# Nanobody changes against a Sulfobacillus HAD family hydrolase

The target is a HAD family hydrolase from Sulfobacillus, possibly a single domain of it.

Target sequence: MTIYRERPRRLEVLAKPVIIFDLDGTLYRGDAPYWYYAEQVSRFLPPEVGQAYLKRVRNHLTGKQPVEASDNWEAVVRLMEPFGETLDPDQWQEAFMATRRYMLSGQCPLELPFGLKPFLHDLKDQVILAVASNSPDEAAWPLLEQLGLTGLFDVIKTAAGKPEGLVTLVSEITHDDYAPDQIFSIGDHYNNDIVPGIQHGWITGHISPRRIFPGPATYQVTALEELYSPIQTWVQRCKEGTNG

Starting nanobody, numbered sequentially along the chain: QVQLVESGGGSVQAGGSLRLSCAASGKTSYINAMGWFRQAPGKEREGVAALNVNRGRTYYADSVKGRFTVSLDNAKNTVYLQMNSLKPEDTALYYCAAGRNWYENRIEASDFDYWGQGTQVTVSA

Modelled complex:
Amino acid sequence: MTIYRERPRRLEVLAKPVIIFDLDGTLYRGDAPYWYYAEQVSRFLPPEVGQAYLKRVRNHLTGKQPVEASDNWEAVVRLMEPFGETLDPDQWQEAFMATRRYMLSGQCPLELPFGLKPFLHDLKDQVILAVASNSPDEAAWPLLEQLGLTGLFDVIKTAAGKPEGLVTLVSEITHDDYAPDQIFSIGDHYNNDIVPGIQHGWITGHISPRRIFPGPATYQVTALEELYSPIQTWVQRCKEGTNG
Amino acid sequence: QVQLVESGGGSVQAGGSLRLSCAASGKTSYINAMGWFRQAPGKEREGVAALNVNRGRTYYADSVKGRFTVSLDNAKNTVYLQMNSLKPEDTALYYCAAGRNWYENRIEASDFDYWGQGTQVTVSA
């Protein structure tokens, strides 16, 4: 038996296209969180190992000797590998949560993309705005509140379980009733944010400040601001296609 | 944590009106959706009305459209359900619910994170 889901009639008020944003490295930027995380990790290491580890992290973040990683959170972890030291999961979690507290302390320099809040405000009645973060509630929600972003998004999914959870979230938002090009996924983590979109035919925006692009995306940019005009054009295109 | 306290329930004759209130307290800055559910004896809980607290958008179950109105007092973090032209089939325990996310064009219990204890509405024939 073939099961088809009968689609609603086009007498609905509107079918808004959907944008899903990553949080870390997308809705804010700055290297201070990554450095602080490395400092917290180093406290579990023998002092000389910790000093060598921190030197490598600094060389990565400044671009002197970068390592290949999906993002800087992963880079901090991967830069430990040559030292042969192993932290247990509780130690990694402690370092990460200390970093989140630092980010919320008012002492961590974080930067929003230029003009982000006005841009999102102008979109809010034309687009379903969502955030999908693999970070847990206690890390992601207070940060979004501190940045003043919570009221601008319709959906905030924490502990999202990307990449697979991104597909699940889109299904939850759309009831599987959308054309793939009505979905726009934006983030800095290629495997988590972009690959699911490529596989499902979504519009994708990959942000890489260092221009490291491991694979295709609809847009490859160095900063979120570069996507403002493409997003506006895409919204207009979705409206014309929906109205026919 | 968010706490929700309902009030305003009671008994009324068919054709009458009631106004339910739901006061939210605690970490309400995370709340994007507030709504009302109801459960009649022997039936499953069903969505009645919901409101996007940041943008004022509303959504109603078909069975209550035109008769019920949901509204928000931002200053008091209180959502209201104005129930007019009440029918005996509106008799139920009414629950306030709050969620951190707003889902367009639906009212499903799984979308809401916090719940009140309920207030009884009884409509006599």
């Amino acid at each position: 038996m073939t099961i088809y889901r009968e689609r609603p009639r086009r007498l609905e008020v509107l079918a808004k296209p959907v944008i899903i944003f990553d949080l870390d490295g997308t809705l804010y930027r700055g290297d201070a969180p990554y450095w602080y995380y490395a400092e917290q990790v180093s406290r579990f290491l023998p002092p000389e190992v910790g000093q060598a580890y921190l030197k490598r992290v600094r060389n990565h973040l400044t671009g002197k000797q970068p390592v290949e990683a999906s993002d800087n959170w992963e880079a901090v972890v991967r830069l430990m590998e040559p030292f042969g030291e192993t932290l247990d999961p509780d130690q990694w979690q402690e370092a990460f949560m200390a970093t989140r507290r630092y980010m919320l302390s008012g002492q961590c320099p974080l930067e929003l993309p230029f003009g982000l809040k006005p841009f999102l405000h102008d979109l809010k009645d034309q687009v379903i705005l969502a955030v999908a973060s693999n970070s847990p509630d206690e890390a992601a929600w207070p940060l979004l509140e501190q940045l003043g972003l919570t009221g601008l998004f319709d959906v905030i999914k924490t502990a999202a379980g990307k990449p697979e959870g991104l597909v699940t979230l889109v299904s939850e938002i759309t009831h599987d009733d959308y054309a793939p090009d009505q979905i726009f996924s934006i983030g800095d983590h290629y495997n988590n944010d972009i690959v699911p979109g490529i596989q499902h035919g979504w519009i994708t925006g990959h942000i890489s400040p260092r221009r490291i692009f491991p694979g295709p995306a609809t847009y490859q940019v160095t900063a979120l601001e570069e996507l403002y005009s493409p997003i506006q054009t895409w919204v207009q295109r979705c409206k014309e296609g929906t109205n026919g | 944590q968010v706490q929700l306290v309902e009030s305003g329930g009671g008994s009324v004759q068919a054709g009458g009106s009631l106004r339910l209130s739901c006061a939210a307290s605690g970490k309400t800055s995370y709340i994007n959706a507030m709504g009302w559910f109801r459960q009649a004896p022997g039936k499953e809980r069903e969505g009645v009305a919901a409101l996007n607290v940041n943008r004022g958008r509303t959504y109603y179950a078909d069975s209550v459209k035109g008769r019920f109105t949901v509204s928000l007092d931002n200053a008091k973090n209180t959502v209201y359900l104005q129930m007019n032209s009440l029918k005996p089939e509106d008799t139920a325990l009414y629950y306030c619910a709050a969620g951190r996310n707003w889902y367009e064009n639906r009212i499903e219990a799984s979308d809401f994170d916090y719940w009140g204890q309920g207030t009884q509405v009884t409509v006599s024939a």

All structures and binding effects here are model predictions, so experiments might tell a different story.

## The target's backbone from F153 to I156, and the H175 loop

The first step, N32Q in the nanobody's CDR1, comes out far behind the starting design, our initial reference, in the prediction. N32 hydrogen-bonds to the backbone of the target's F153 and D154, whereas the Q32 variant has no reliable pose. Glutamine keeps the amide but carries it one carbon farther out, which probably spoils the fit to backbone atoms that have little freedom to move.

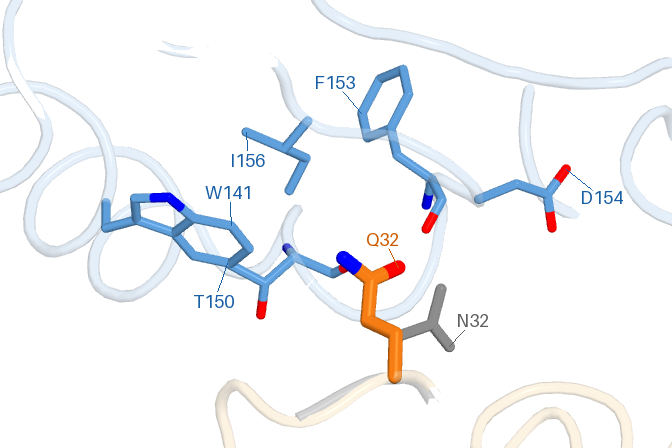
N32Q laid onto the reference pose, with the old side chain gray, the new one orange and target residues, including F153 and D154, blue. These views use one predicted model apiece and draw its polar contacts as dashes; the text counts only contacts that most of the models share.

With N101R in CDR3, predicted binding is much weaker. N101 rests against the target's V155 and hydrogen-bonds to the backbone of I156, both in a strand. The model cannot place the arginine variant with confidence. A compact amide suits such a close approach to a strand, and a long, charged side chain may simply not fit.

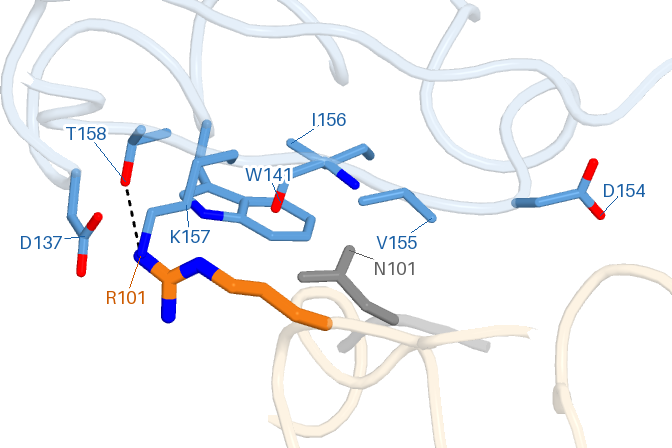
N101R with the target's V155, I156 and neighboring residues.

R106N, farther along CDR3, is far inferior by the score. R106 reaches the backbone of the target's E172 with a hydrogen bond, and it both lies against H175 and hydrogen-bonds to it. No dependable pose emerges with asparagine, which is polar but presumably too short to do the same work.

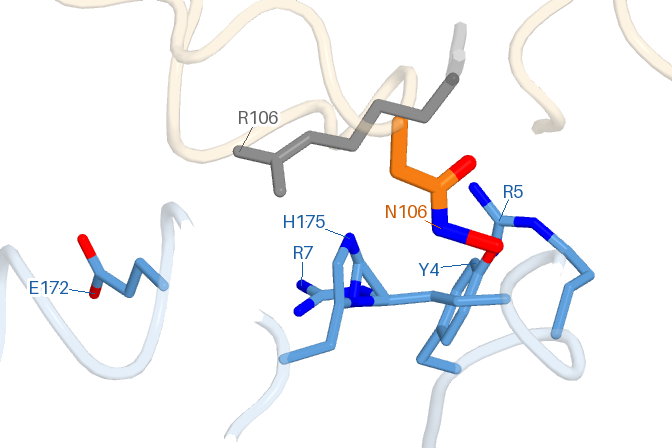
R106N near the target's E172 and H175.

Back in CDR1, N32V is expected to hurt badly. Valine is close to asparagine in size, but its side chain cannot hydrogen-bond to the backbone of the target's F153 and D154, and the binding mode becomes uncertain. Taken with glutamine, this suggests that the position needs the right polar group at the right distance.

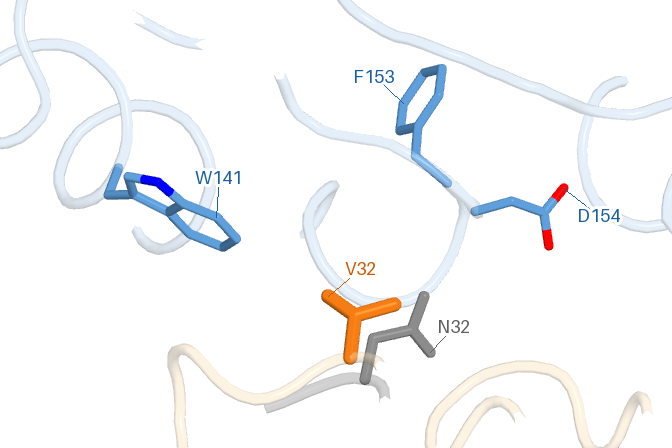
N32V beside the target's W141, F153 and D154.

## Around D154 and the W141 helix

The next step puts N52R into CDR2, and predicted binding is weaker. N52 only grazes the target's D154, while R52 forms a salt bridge with it and hydrogen-bonds to the backbone of G151 and F153. Locally that looks attractive. In CDR1, however, S29 loses its hydrogen bond to the target's E145, and Y30 stops leaning on that residue. Making room for arginine may cost more across the interface than its new bonds return.

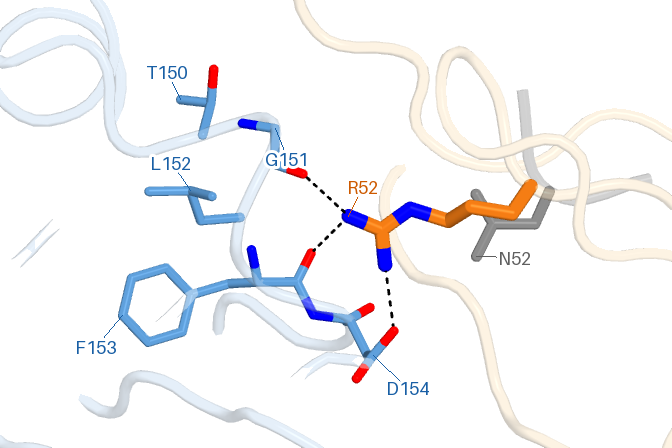
N52R with the target's G151, F153 and D154.

R100V in CDR3 falls far behind in the prediction. R100 pairs its charge with the target's D137 and lies against W141, a natural job for arginine, whose long chain and flat, charged tip can serve an acid and an aromatic ring together. Valine has neither the charge nor the reach, and the model finds no convincing arrangement for the complex.

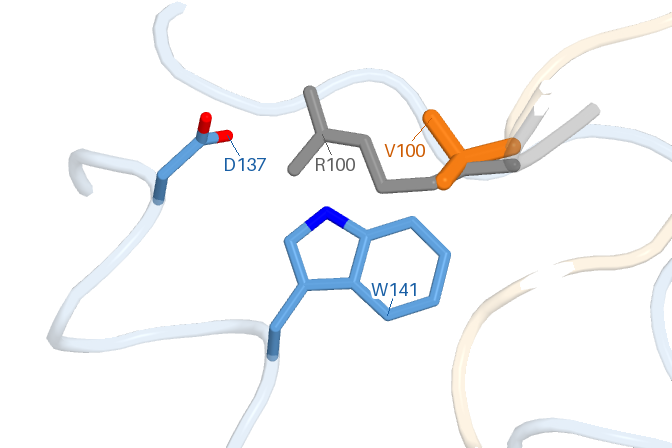
R100V laid onto the reference pose, next to the target's D137 and W141.

Y30R in CDR1 comes out ahead in the prediction and becomes the reference. Y30 sits against the target's W141 and E145, with a hydrogen bond to E145. R30 keeps the contact with W141 and engages E145 through a salt bridge. Elsewhere, the nanobody's S29 gives up its hydrogen bond to E145, and its E108 gains one to the target's H175. The likeliest explanation for the gain is that a positive charge suits this acidic surface better than a neutral hydroxyl does.

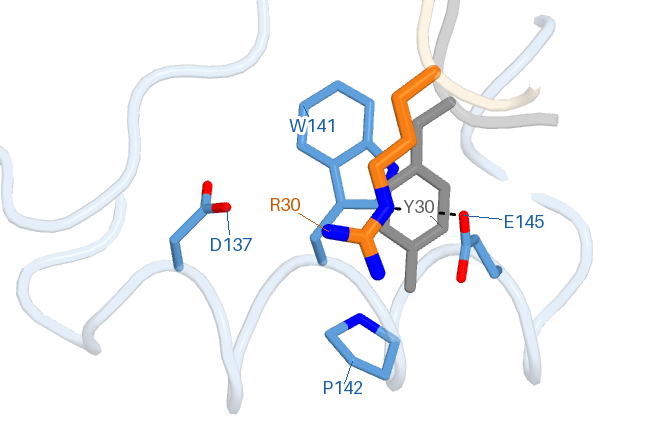
Y30R with the target's D137, W141, P142 and E145.

## The H175 loop, the K124 patch and the V155 strand

On the new reference, R106L in CDR3 makes predicted binding far weaker. Here R106 hydrogen-bonds to the backbone of the target's E172 and I173, as well as bonding to and resting on H175. Leucine could offer a nonpolar surface to the histidine, but it has no side-chain hydrogen-bond donors, and the variant is left without a trustworthy pose. Hydrophobic bulk alone seems insufficient.

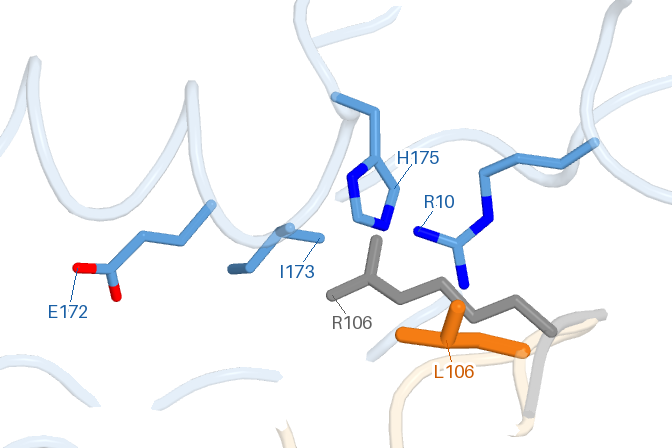
R106L near the target's E172, I173 and H175.

R55K, a conservative change in CDR2, is superior by the score, so it joins Y30R in the reference. Like the arginine, K55 lies along the target's K124 and forms a salt bridge with D154. Its backbone hydrogen bond, though, goes to the target's L152 instead of K124. The smaller charged tip may sit more comfortably here, but the contacts are too similar to explain the gain firmly.

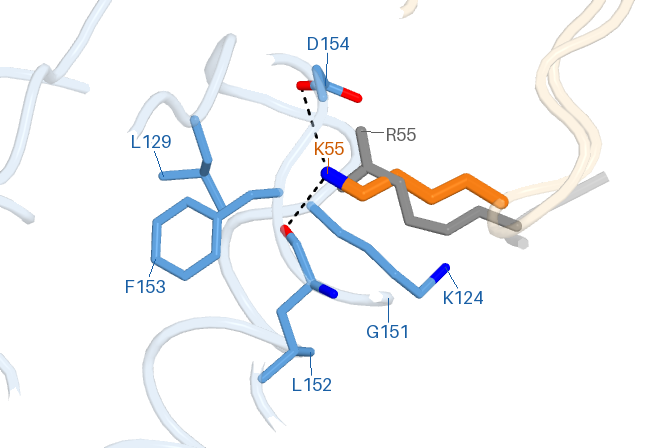
R55K among the target's K124, L152 and D154.

N101Y in CDR3 is expected to hurt a great deal. The asparagine's fit against the target's V155 and its hydrogen bond to the I156 backbone give way to a complex the model cannot resolve. Tyrosine and arginine differ in chemistry, but both are much larger than asparagine, which points to limited room along this strand.

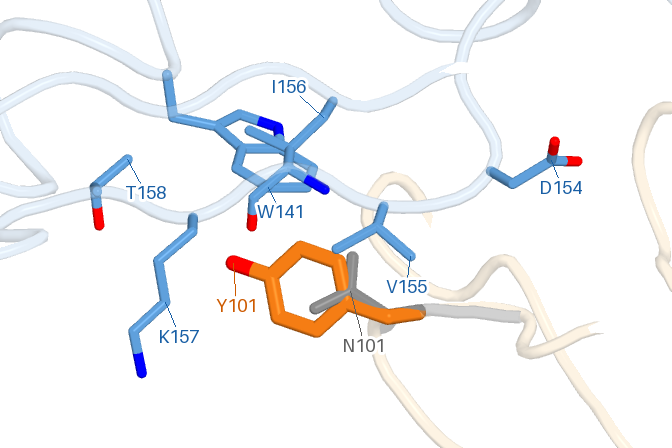
N101Y laid onto the reference pose, beside the target's V155 and I156.

## D137, W141 and the adjoining backbone

With R100G in CDR3, the design is far inferior by the score. Removing the side chain removes the salt bridge to the target's D137 and the contact with W141, and glycine makes no lasting contact in their place. The nanobody also shifts: its R30 loses the salt bridge to the target's E145, and its R57 loses one that the reference makes with the target's D125. Together with the valine result, this suggests that R100 helps set the orientation of the whole binder.

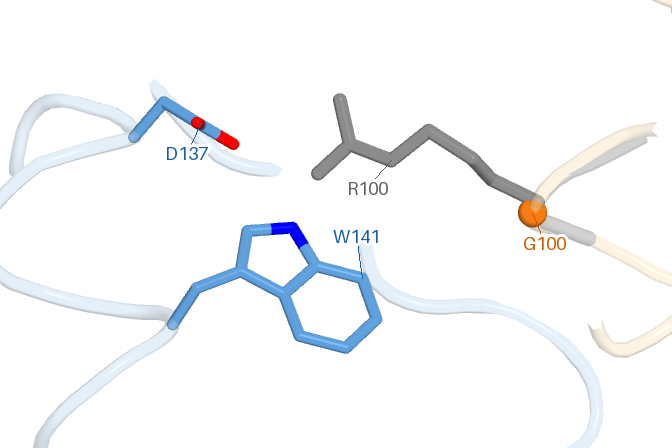
R100G with the target's D137 and W141.

Predicted binding is weaker when CDR1 takes R30S. In the current reference, R30 forms salt bridges with the target's D137 as well as E145, while resting on W141. Serine keeps only the contact with W141. Tyrosine, arginine and serine all touch that ring, so arginine's advantage probably lies in delivering a positive charge to the surrounding acids.

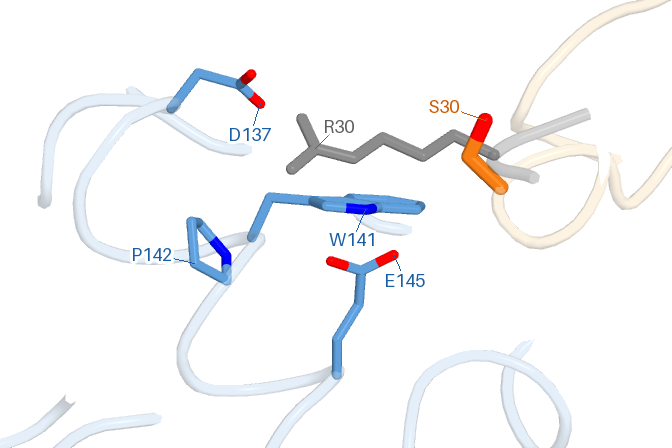
R30S with the target's D137, W141 and E145.

N32D, also in CDR1, lands far behind in the prediction. Aspartate has almost the shape of asparagine, yet no credible pose replaces the one in which N32 bonds to the backbone of the target's F153 and D154. The change removes the amide's donor group and brings a negative charge near D154, and either could be responsible. Across glutamine, valine and aspartate, the consistent reading is that a short, neutral amide is what fits.

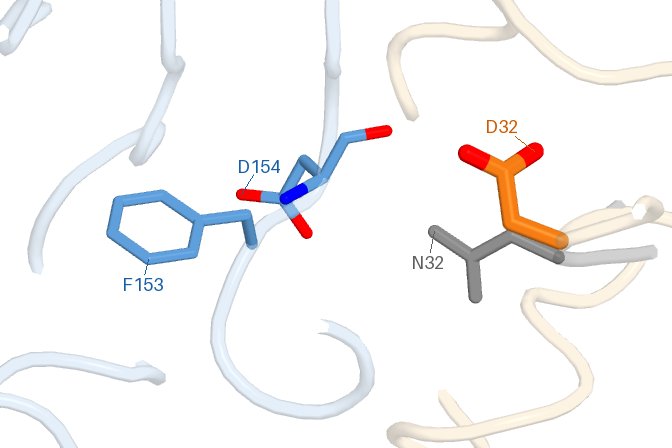
N32D laid onto the reference pose, beside the target's F153 and D154.

## From K16 across to H175 and D154

E104W in CDR3 leaves predicted binding much weaker. E104 nestles against the target's K16 and I128 and forms a salt bridge with K16. With tryptophan, the model has no confidence in where the nanobody sits. The change removes the lysine's charge partner and adds a large, rigid ring, and this step cannot separate those effects.

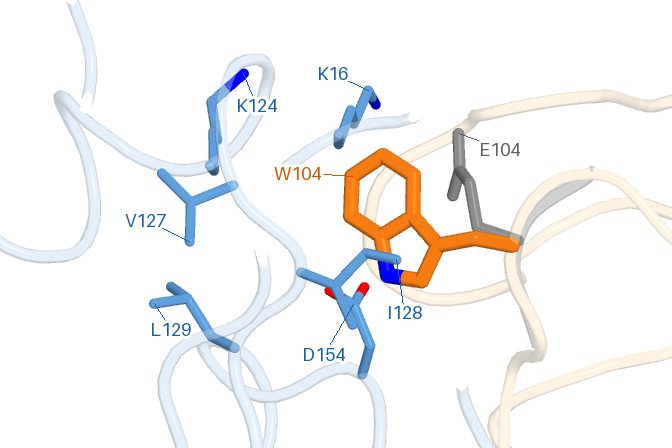
E104W laid onto the reference pose, with the target's K16, I128 and D154.

Next door in CDR3, N105D comes out about level in the prediction and is not carried forward. N105 has no persistent contact with the target, and D105 only brushes the target's V13. The nanobody's R30 loses its salt bridge to the target's D137 with no clear penalty, so that particular pairing may be dispensable. Position 105 appears to lie at the margin of the interface.

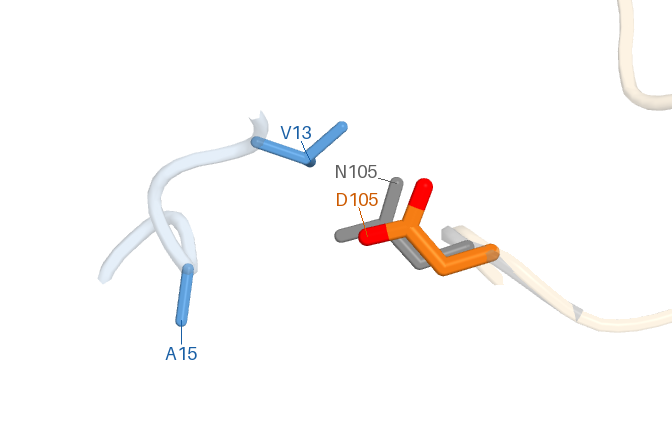
N105D near the target's V13 and A15.

R106Y in CDR3 is expected to hurt, though less severely than asparagine or leucine there. Tyrosine lies against the target's T174 and H175 and hydrogen-bonds to D177, but it gives up arginine's hydrogen bonds to H175 and the E172 backbone. The nanobody's Y103 gains contact with the target's E172, while its E104 comes close to the like-charged target D154 and its N32 loses the bond to the target's F153 backbone. A long side chain with a polar tip seems able to substitute in part, at some cost to the fit elsewhere.

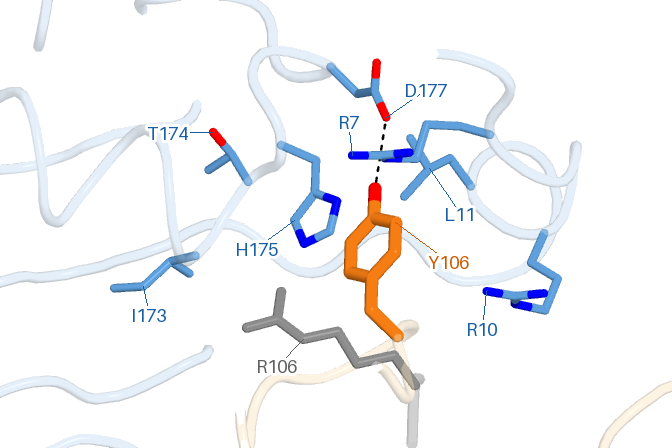
R106Y with the target's T174, H175 and D177.

N52D in CDR2 is far inferior by the score. In this reference N52 hydrogen-bonds to the target's D154, and the aspartate variant has no well-defined pose. Setting one carboxylate against another is the likely trouble. Since the oppositely charged arginine also fared worse than asparagine, the site seems to favor a small, neutral hydrogen-bond donor.

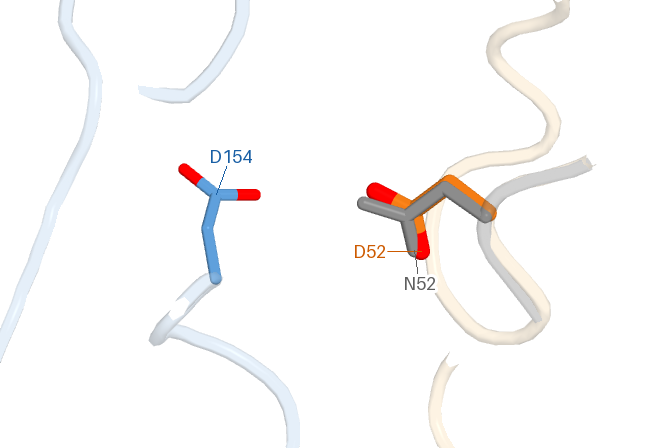
N52D laid onto the reference pose, facing the target's D154.

## What the target wants from a binder

The best design carries Y30R and R55K. It comes out far ahead of the start in the prediction, with a confidently modelled interface.

Final nanobody sequence: QVQLVESGGGSVQAGGSLRLSCAASGKTSRINAMGWFRQAPGKEREGVAALNVNKGRTYYADSVKGRFTVSLDNAKNTVYLQMNSLKPEDTALYYCAAGRNWYENRIEASDFDYWGQGTQVTVSA

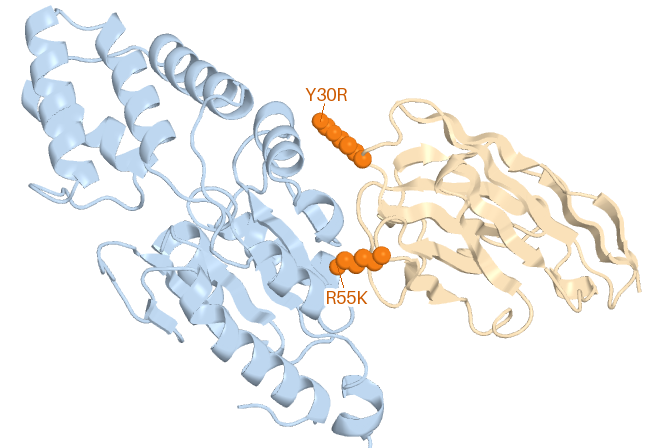
The whole final complex, with the target pale blue, the nanobody pale orange and the side chains that differ from the start as orange spheres.

At the center, the predictions favor short, neutral amides. The nanobody's N32 and N101 bond to the target's backbone between F153 and I156, and its N52 bonds to D154. Nanobody W102 adds a backbone-to-backbone hydrogen bond with the target's D154, and Y103 covers the target's V155 and I173, although neither aromatic residue was varied.

Around that center, the predictions favor long side chains, mostly matched to the target's charges. Arginines at nanobody positions 30 and 100 suit the target's W141 and its acidic neighbors, D137 and E145. Lysine is preferred to arginine at position 55, facing the target's D154, and glutamate at position 104 pairs with the target's K16. Position 106 does best with arginine, which reaches the target's H175 and the E172 backbone.

The changes to avoid, by these predictions, are extra bulk or negative charge at nanobody positions 32 and 52, loss of the amide at 32, large residues at 101 or 104, and shorter or uncharged replacements for the arginines at 30, 100 and 106. New local contacts are worth having only if the rest of the modelled interface holds together.